Substitutions in an antibody Fv directed at a putative phage repressor from Nonomuraea

The binder covered a surface of the Nonomuraea putative phage repressor where tryptophans from strands and a helix lay beside loops bearing acidic and polar side chains. All structures were computed, and each change in binding reflects a prediction for the modelled interface rather than a measurement.

Target: MTMRVRVEGDSMRPALVPGDWLLVRRGATVHPGDLVVARLPDDPDRLIVKRAQWHGADGWWLESDNQRASGRRDSWDFGPVQDIVGRVVLRYWPLLRRAPGKR

Starting design: VH: QVQLVESGGGVVRPGRSLRLSCAASGFTFSSHSMNWVRQAPGKGLEWVAYISSRGSIIYYRDSVKGRFTISRDDSKNTLYLQMNSLRTEDTAVYYCARRPRFVIDSSGNRKTGSVWGLGTTVTVSS VL: DIVMTQSPLSLSVTPGEPASISCRSSQSLQQSPEKNLLDWYLQKPGHSPQLLIYHGSNRASGVPDRFSGSGSGTEYTLKISRVEAEDVGVYYCMQTLKFPYTFGQGTKLEIK

The predicted pose of the binder on its target:
Amino acid sequence: MTMRVRVEGDSMRPALVPGDWLLVRRGATVHPGDLVVARLPDDPDRLIVKRAQWHGADGWWLESDNQRASGRRDSWDFGPVQDIVGRVVLRYWPLLRRAPGKR
Amino acid sequence: QVQLVESGGGVVRPGRSLRLSCAASGFTFSSHSMNWVRQAPGKGLEWVAYISSRGSIIYYRDSVKGRFTISRDDSKNTLYLQMNSLRTEDTAVYYCARRPRFVIDSSGNRKTGSVWGLGTTVTVSS
Amino acid sequence: DIVMTQSPLSLSVTPGEPASISCRSSQSLQQSPEKNLLDWYLQKPGHSPQLLIYHGSNRASGVPDRFSGSGSGTEYTLKISRVEAEDVGVYYCMQTLKFPYTFGQGTKLEIK
Repeated sequence: MTMRVRVEGDSMRPALVPGDWLLVRRGATVHPGDLVVARLPDDPDRLIVKRAQWHGADGWWLESDNQRASGRRDSWDFGPVQDIVGRVVLRYWPLLRRAPGKR
Repeated sequence: QVQLVESGGGVVRPGRSLRLSCAASGFTFSSHSMNWVRQAPGKGLEWVAYISSRGSIIYYRDSVKGRFTISRDDSKNTLYLQMNSLRTEDTAVYYCARRPRFVIDSSGNRKTGSVWGLGTTVTVSS
Repeated sequence: DIVMTQSPLSLSVTPGEPASISCRSSQSLQQSPEKNLLDWYLQKPGHSPQLLIYHGSNRASGVPDRFSGSGSGTEYTLKISRVEAEDVGVYYCMQTLKFPYTFGQGTKLEIK
């Protein structure tokens, strides 16, 4: 099952920029280096897009690609995340190049 | 200042119950997963239980499964461990612990450290 | 369960001399090429444990640079380049790859 997500903020630059539209495969297997959609731990109705780094017993360590983007939250702020909504499989809008999930 | 303070320990006979509390302050408790870790007298550290930040994911060590219940109340910034059917081998100092905190300081540098409480002593003896 | 085995279990060191503590895991703790899910803790007498090293080799904030961690896979080492009196206590390795989290038996370090 898939869903569509629009990128907000600068935390995933340069791979993703505000206004990018993403196709997300819900419940997909996640590997290190994948882009994922997860629920923010202290506000689970809010979705975040981050890069999965490694997986321990208590979940995935997620990081922003742009660590300079202040105010963007990732595992440096809240630790590993267990509630992964899905894996980003495609940036489909705008139509120009560069598939997600690659570094 | 980040702090965890346990309470509720005591001396009880086997088969009885105790409820431990861990009061958290100085950080956003609701955004962190929490653990109980115990240490029997003269022995090493032993992980007991885990609860996720939303409380939806819980794990126990096998020897306490079915007897202990970890829970959290985010409105009170408090972690709990309900310990039922206590056995002499449950005698230990019980610590609540937050996973290592990874933060970005005001200069943009990453900082890490763990937060453990001071412990509360549970003694189960006949 | 992942079994963590420390050696030695007791260590007596002259101040200013180096110390080395080994930790072996029953399974690889390497999650990815650069991530080893092994932490080192120090428990000073009368205190709760404090984090020294995370992910095999990274010092926690405030930890002096005389502490270093190395290793990968199933073999890990904590080194103290010059032991000081404040380093007395029990050192534990711990894995976070799988539940249950498991600790080594501990290594008691004393000043000689």

Numbering runs sequentially along each chain, not by an antibody scheme. Binder residues are marked VH or VL, and all others belong to the target.

Candidate 1. VH Y50L and VH F102L replaced two aromatic residues. VH Tyr50 in CDR-H2 had rested on Asp58 and hydrogen-bonded to Gln82, while VH Phe102 in CDR-H3 had lain against Trp61 and Trp76. For this variant, the interface was predicted to bind worse than that of the starting design. No reliable pose emerged, but leucine may have failed to fill the space left by one or both rings.

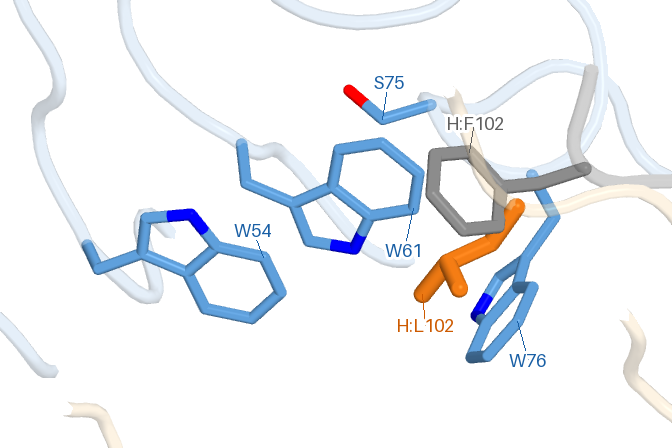
VH F102L is shown near target Trp61 and Trp76, with the old side chain gray, the new one orange and target residues blue. Here and below, any dashes link polar atoms that lie close in one sampled model; the discussion ignores those that don't recur across predictions.

Candidate 2. VH S53T was paired with VL Q31T. VH Ser53 in CDR-H2 had grazed Pro41, and VL Gln31 in CDR-L1 had contacted target His55 and hydrogen-bonded to its backbone. Bearing these substitutions, the binder was expected to bind less strongly. Its placement was uncertain, though threonine was possibly too short to keep the glutamine's hydrogen bond.

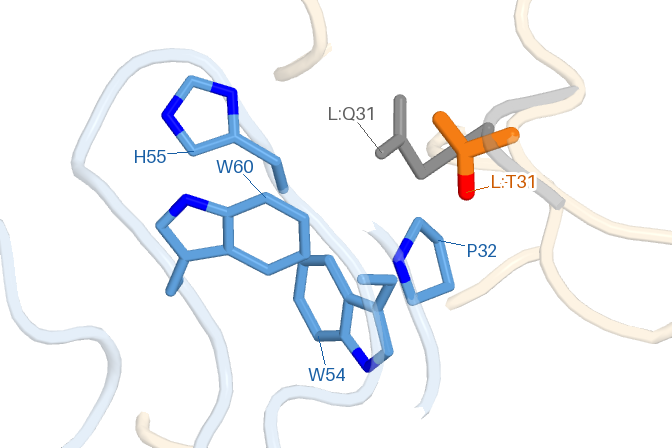
VL Q31T is overlaid on the earlier pose, near target Trp54 and His55.

Candidate 3. VL Y101K altered a CDR-L3 tyrosine that had touched Ala57 and hydrogen-bonded to Asp58. With lysine in place, the binder was predicted to bind more tightly, and it became the running best. VL Lys101 formed a salt bridge with Asp58. This charge pairing probably outweighed the loss of the VL Phe99 contact with Asp58 and the approach of VH Arg54 to the similarly charged Arg39.

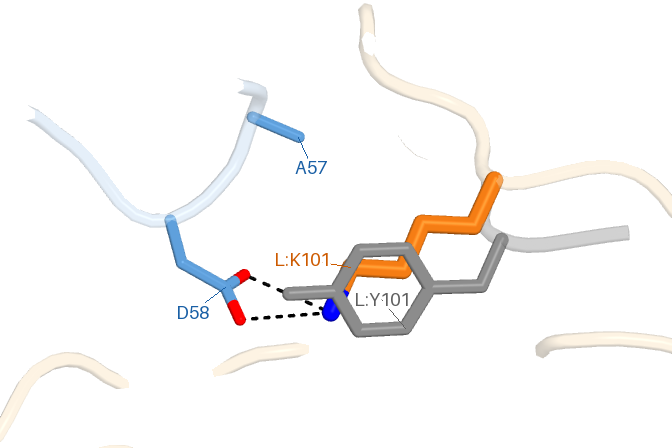
VL Y101K is shown with target Ala57 and Asp58.

Candidate 4. VL K98P changed a CDR-L3 lysine that had only brushed Ala57. Computed binding was weakened relative to the running best. No dependable pose was available to explain this, but proline may have distorted the loop next to VL Thr96 and VL Leu97, both of which made main-chain hydrogen bonds with Ala57.

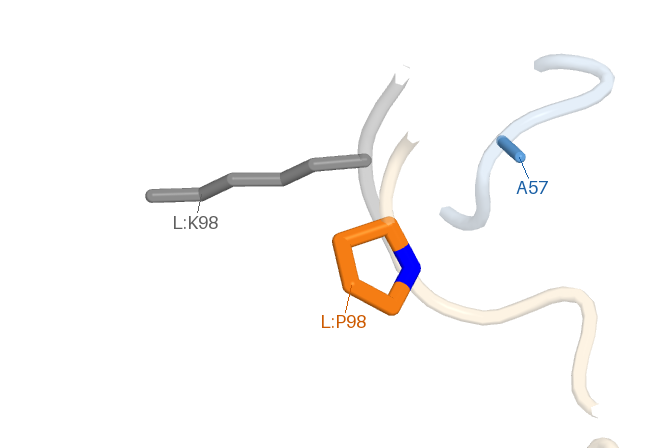
VL K98P is shown beside target Ala57.

Candidate 5. VH S31F accompanied VH Y50S. VH Ser31 in CDR-H1 had made marginal contact with Pro41, Asp42 and Phe78, and VH Tyr50 had leaned on Gln82 and hydrogen-bonded to it. For this variant, the interface was predicted to bind worse. The complex could not be modelled with confidence. Loss of the tyrosine, shared with candidate 1, was a plausible cause, as was crowding by the phenylalanine.

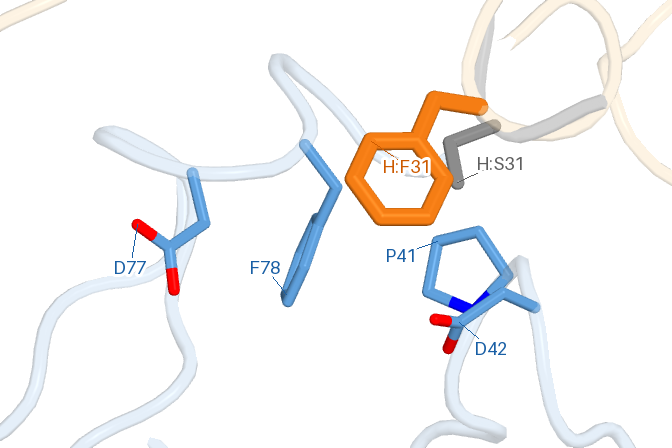
VH S31F is shown with target Pro41, Asp42, Asp77 and Phe78.

Candidate 6. VH S52L was combined with VL L37S. VH Ser52 in CDR-H2 had scarcely reached Gln82, whereas VL Leu37 in CDR-L1 had sat against Trp54. Bearing both substitutions, the binder was expected to bind far less strongly. The pose was unresolved. Serine may have removed nonpolar cover from Trp54, although the two substitutions were not tested apart.

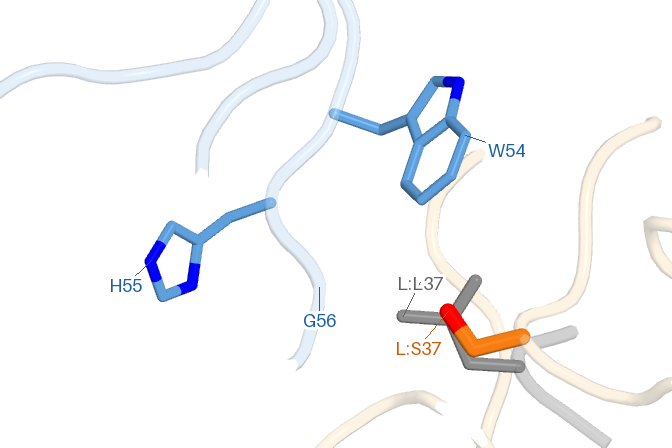
VL L37S is shown with target Trp54, His55 and Gly56.

Candidate 7. VL L97Y enlarged a CDR-L3 residue whose backbone had hydrogen-bonded to that of Ala57. Once tyrosine was introduced, the binder was predicted to bind more loosely. No trustworthy contacts could be assigned, but the larger ring might have pushed the loop away from its backbone partner.

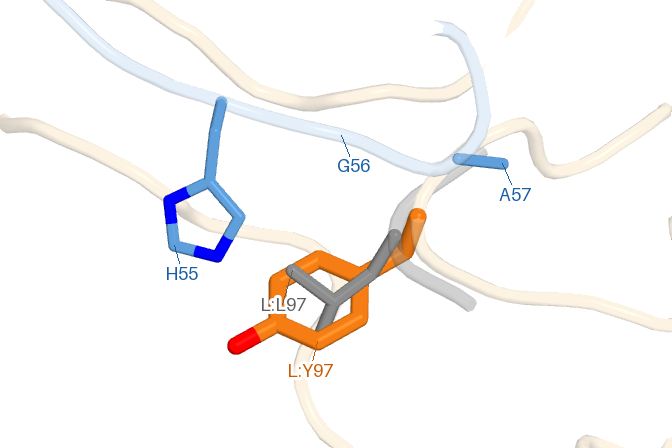
VL L97Y is shown with target His55, Gly56 and Ala57.

Candidate 8. VH F102Y and VL K98Q changed the phenylalanine against Trp61 and Trp76 and the lysine at the edge of Ala57. Computed binding was essentially unchanged relative to the running best, which was retained. VH Tyr102 met the same tryptophans, and VL Gln98 stayed peripheral. Keeping an aromatic ring at the first site and an unconstrained backbone at the second apparently sufficed.

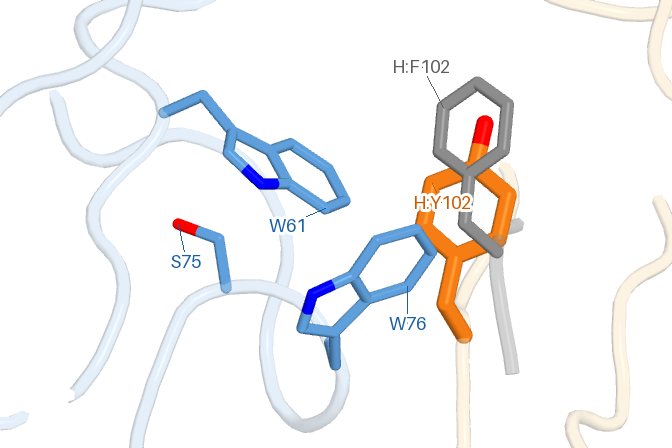
VH F102Y is shown with target Trp61, Ser75 and Trp76.

Candidate 9. VH I57H was made with VL T96W. VH Ile57 in CDR-H2 had contacted Gln82, and VL Thr96 had shared a backbone hydrogen bond with Ala57. For this variant, the interface was predicted to bind better, and both substitutions were carried forward. Each new residue kept its predecessor's contact, VL Trp96 also reached Pro80, and VH Ser56 gained a hydrogen bond to Asp83. In this background, the gains may have outweighed two losses: the VH Arg101 bond to the Asp77 backbone and the packing of VL Gln31 against target His55.

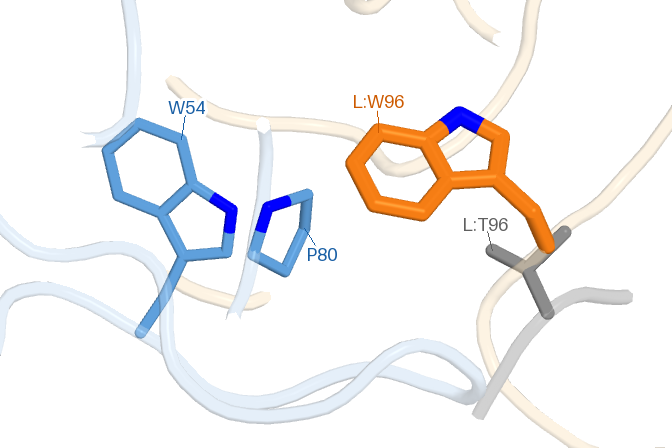
VL T96W is shown with target Trp54 and Pro80.

Candidate 10. VL K101L removed the lysine that had been salt-bridged to Asp58. Bearing this substitution, the binder was expected to bind less strongly. VL Leu101 merely skimmed Ala57. VL Gln31 regained contact with target His55 and VL Trp96 met Asp58, but these seemingly did not repay the lost charge pair.

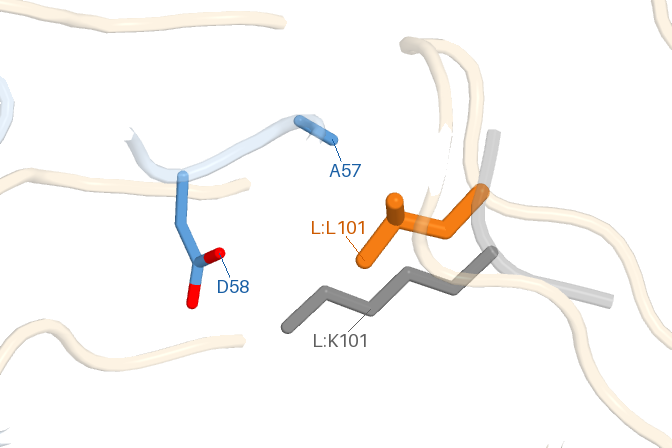
VL K101L is shown with target Ala57 and Asp58.

Candidate 11. VH S52Y and VH S53L replaced adjacent serines that had lightly touched Gln82 and Pro41, respectively. With both in place, the binder was predicted to bind more tightly and became the running best. VH Tyr52 lay against Val81 and Gln82 and hydrogen-bonded to the Gln82 backbone, while VH Leu53 covered Pro41. The larger side chains probably filled underused space, and VH Arg54 was no longer close to Arg39. The VH Ser56 bond to Asp83 and the VL His55 contact with Trp54 were lost.

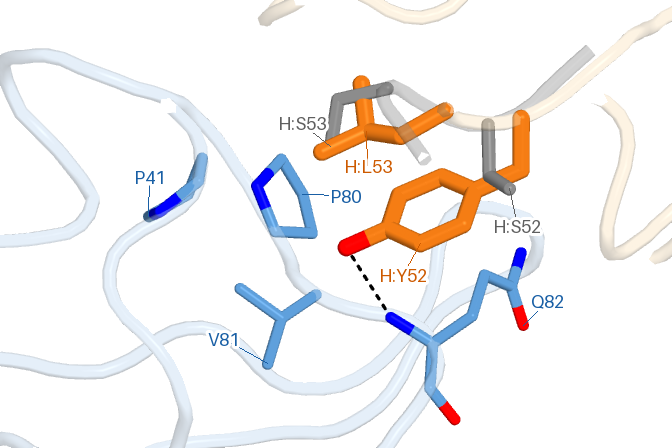
VH S52Y and VH S53L are shown with target Pro41, Pro80, Val81 and Gln82.

Candidate 12. VH H57I and VL W96T restored two starting residues. VH His57 had contacted Gln82, and VL Trp96 had rested on Trp54 while bonding to the Ala57 backbone. Computed binding was about level with the running best, which was kept. The Gln82 contact and backbone bond persisted. VL Gln31 and VL His55 regained target His55 and Trp54, respectively, whereas VH Tyr50 lost contact with Asp58 and VH Arg110 its bond to Gln67. The advantage seen in candidate 9 thus appeared to depend on the surrounding sequence.

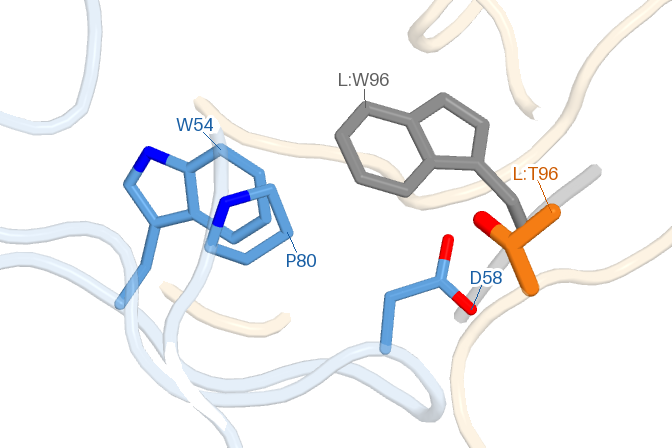
VL W96T is shown with target Trp54, Asp58 and Pro80.

Candidate 13. VL L37Y and VL K101V replaced the leucine on Trp54 and the lysine paired with Asp58. For this variant, the interface was predicted to bind far worse. VL Tyr37 spanned target Trp54, His55 and Gly56 and bonded to the Gly56 backbone, and VH Tyr52 and VH Arg101 added contacts from Phe78 to Pro80. However, VL Val101 had no stable partner, and VL Trp96 left Trp54. The missing salt bridge likely contributed, but the contacts did not explain the size of the decline.

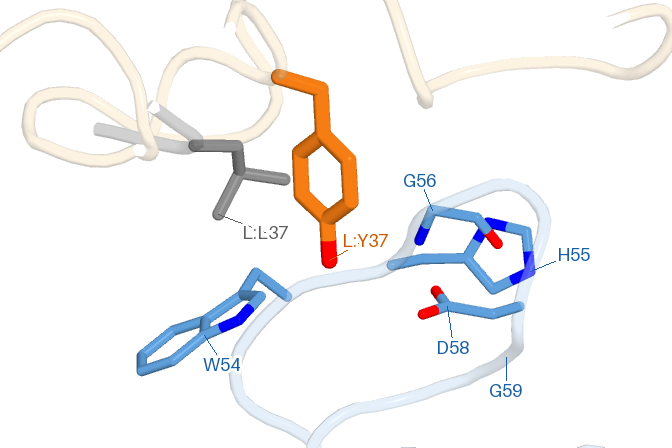
VL L37Y is shown with target Trp54, His55, Gly56 and Asp58.

Candidate 14. VH S31H was joined by VL K101M. The serine had by then settled against Pro41 and Asp42, and the lysine had paired with Asp58. Bearing these substitutions, the binder was expected to bind with similar strength, and neither was carried forward. VL Met101 made no lasting contact, VH Tyr50 lost its bond to Gln82, and VL Leu37 left Trp54. Hydrogen bonds from VH His31 to Asp42 and Asp77 may have compensated, along with new contacts from VH Tyr52, VH Arg54 and VH Arg101.

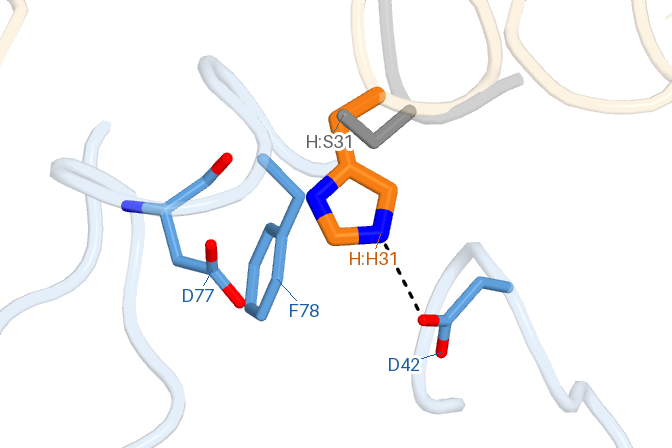
VH S31H is shown near target Asp42, Asp77 and Phe78, with the old binder overlaid on the new pose.

Candidate 15. VH R99T was paired with VL W96T. VH Arg99 in CDR-H3, originally salt-bridged to Asp58, had come to lie on Pro80, and VL Trp96 had contacted Trp54 and the Ala57 backbone. Once both threonines were introduced, the binder was predicted to bind more tightly and became the running best. VH Thr99 sat against Asp58, and VL Thr96 kept the backbone bond. VH Ser56 and VH His57 engaged Asp83, and VH Arg101 bonded to the Phe78 backbone, although VH Arg110 lost Gln67. With VL Lys101 serving Asp58, smaller residues may have allowed a closer fit, but neither substitution was isolated.

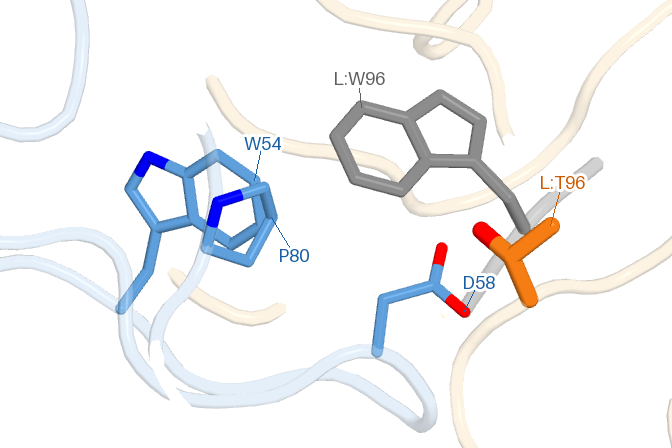
VL W96T is shown beside target Trp54, Asp58 and Pro80.

Candidate 15 was the overall best, with a confidently modelled interface and far better predicted binding than the starting design. It carried VH S52Y, S53L, I57H and R99T, together with VL Y101K.

Final design: VH: QVQLVESGGGVVRPGRSLRLSCAASGFTFSSHSMNWVRQAPGKGLEWVAYIYLRGSHIYYRDSVKGRFTISRDDSKNTLYLQMNSLRTEDTAVYYCARTPRFVIDSSGNRKTGSVWGLGTTVTVSS VL: DIVMTQSPLSLSVTPGEPASISCRSSQSLQQSPEKNLLDWYLQKPGHSPQLLIYHGSNRASGVPDRFSGSGSGTEYTLKISRVEAEDVGVYYCMQTLKFPKTFGQGTKLEIK

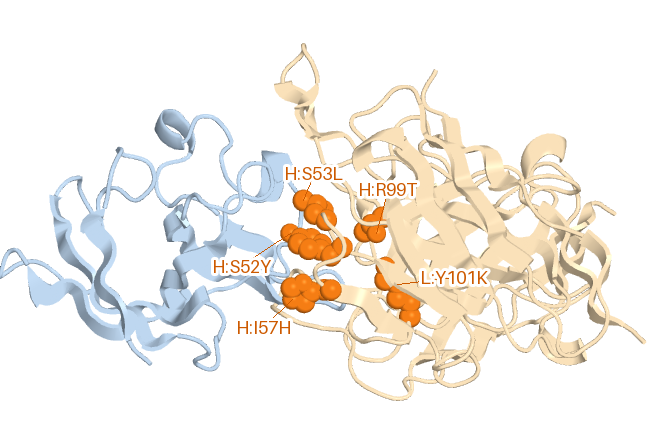
The final complex is shown with the target pale blue, the binder pale orange and side chains differing from the start as orange spheres.

The predictions favored a binder that held the target's Ala57–Asp58 loop through the backbone of VL Thr96 and VL Leu97 and the positive charge of VL Lys101. At the tryptophans, they favored VL Leu37 on Trp54 and either phenylalanine or tyrosine at VH position 102 against Trp61 and Trp76. In CDR-H2, the preferred arrangement placed VH Tyr50 and VH Tyr52 around Gln82, nonpolar VH Leu53 on Pro41, and polar VH Ser56 and VH His57 at Asp83, while CDR-H3 set the compact VH Thr99 beside Asp58. The predictions disfavored VL Pro98, VL Tyr97 and VL Leu101 individually. On evidence from paired substitutions only, they also argued against removing the rings at VH positions 50 and 102 or replacing VL Leu37 with serine or tyrosine.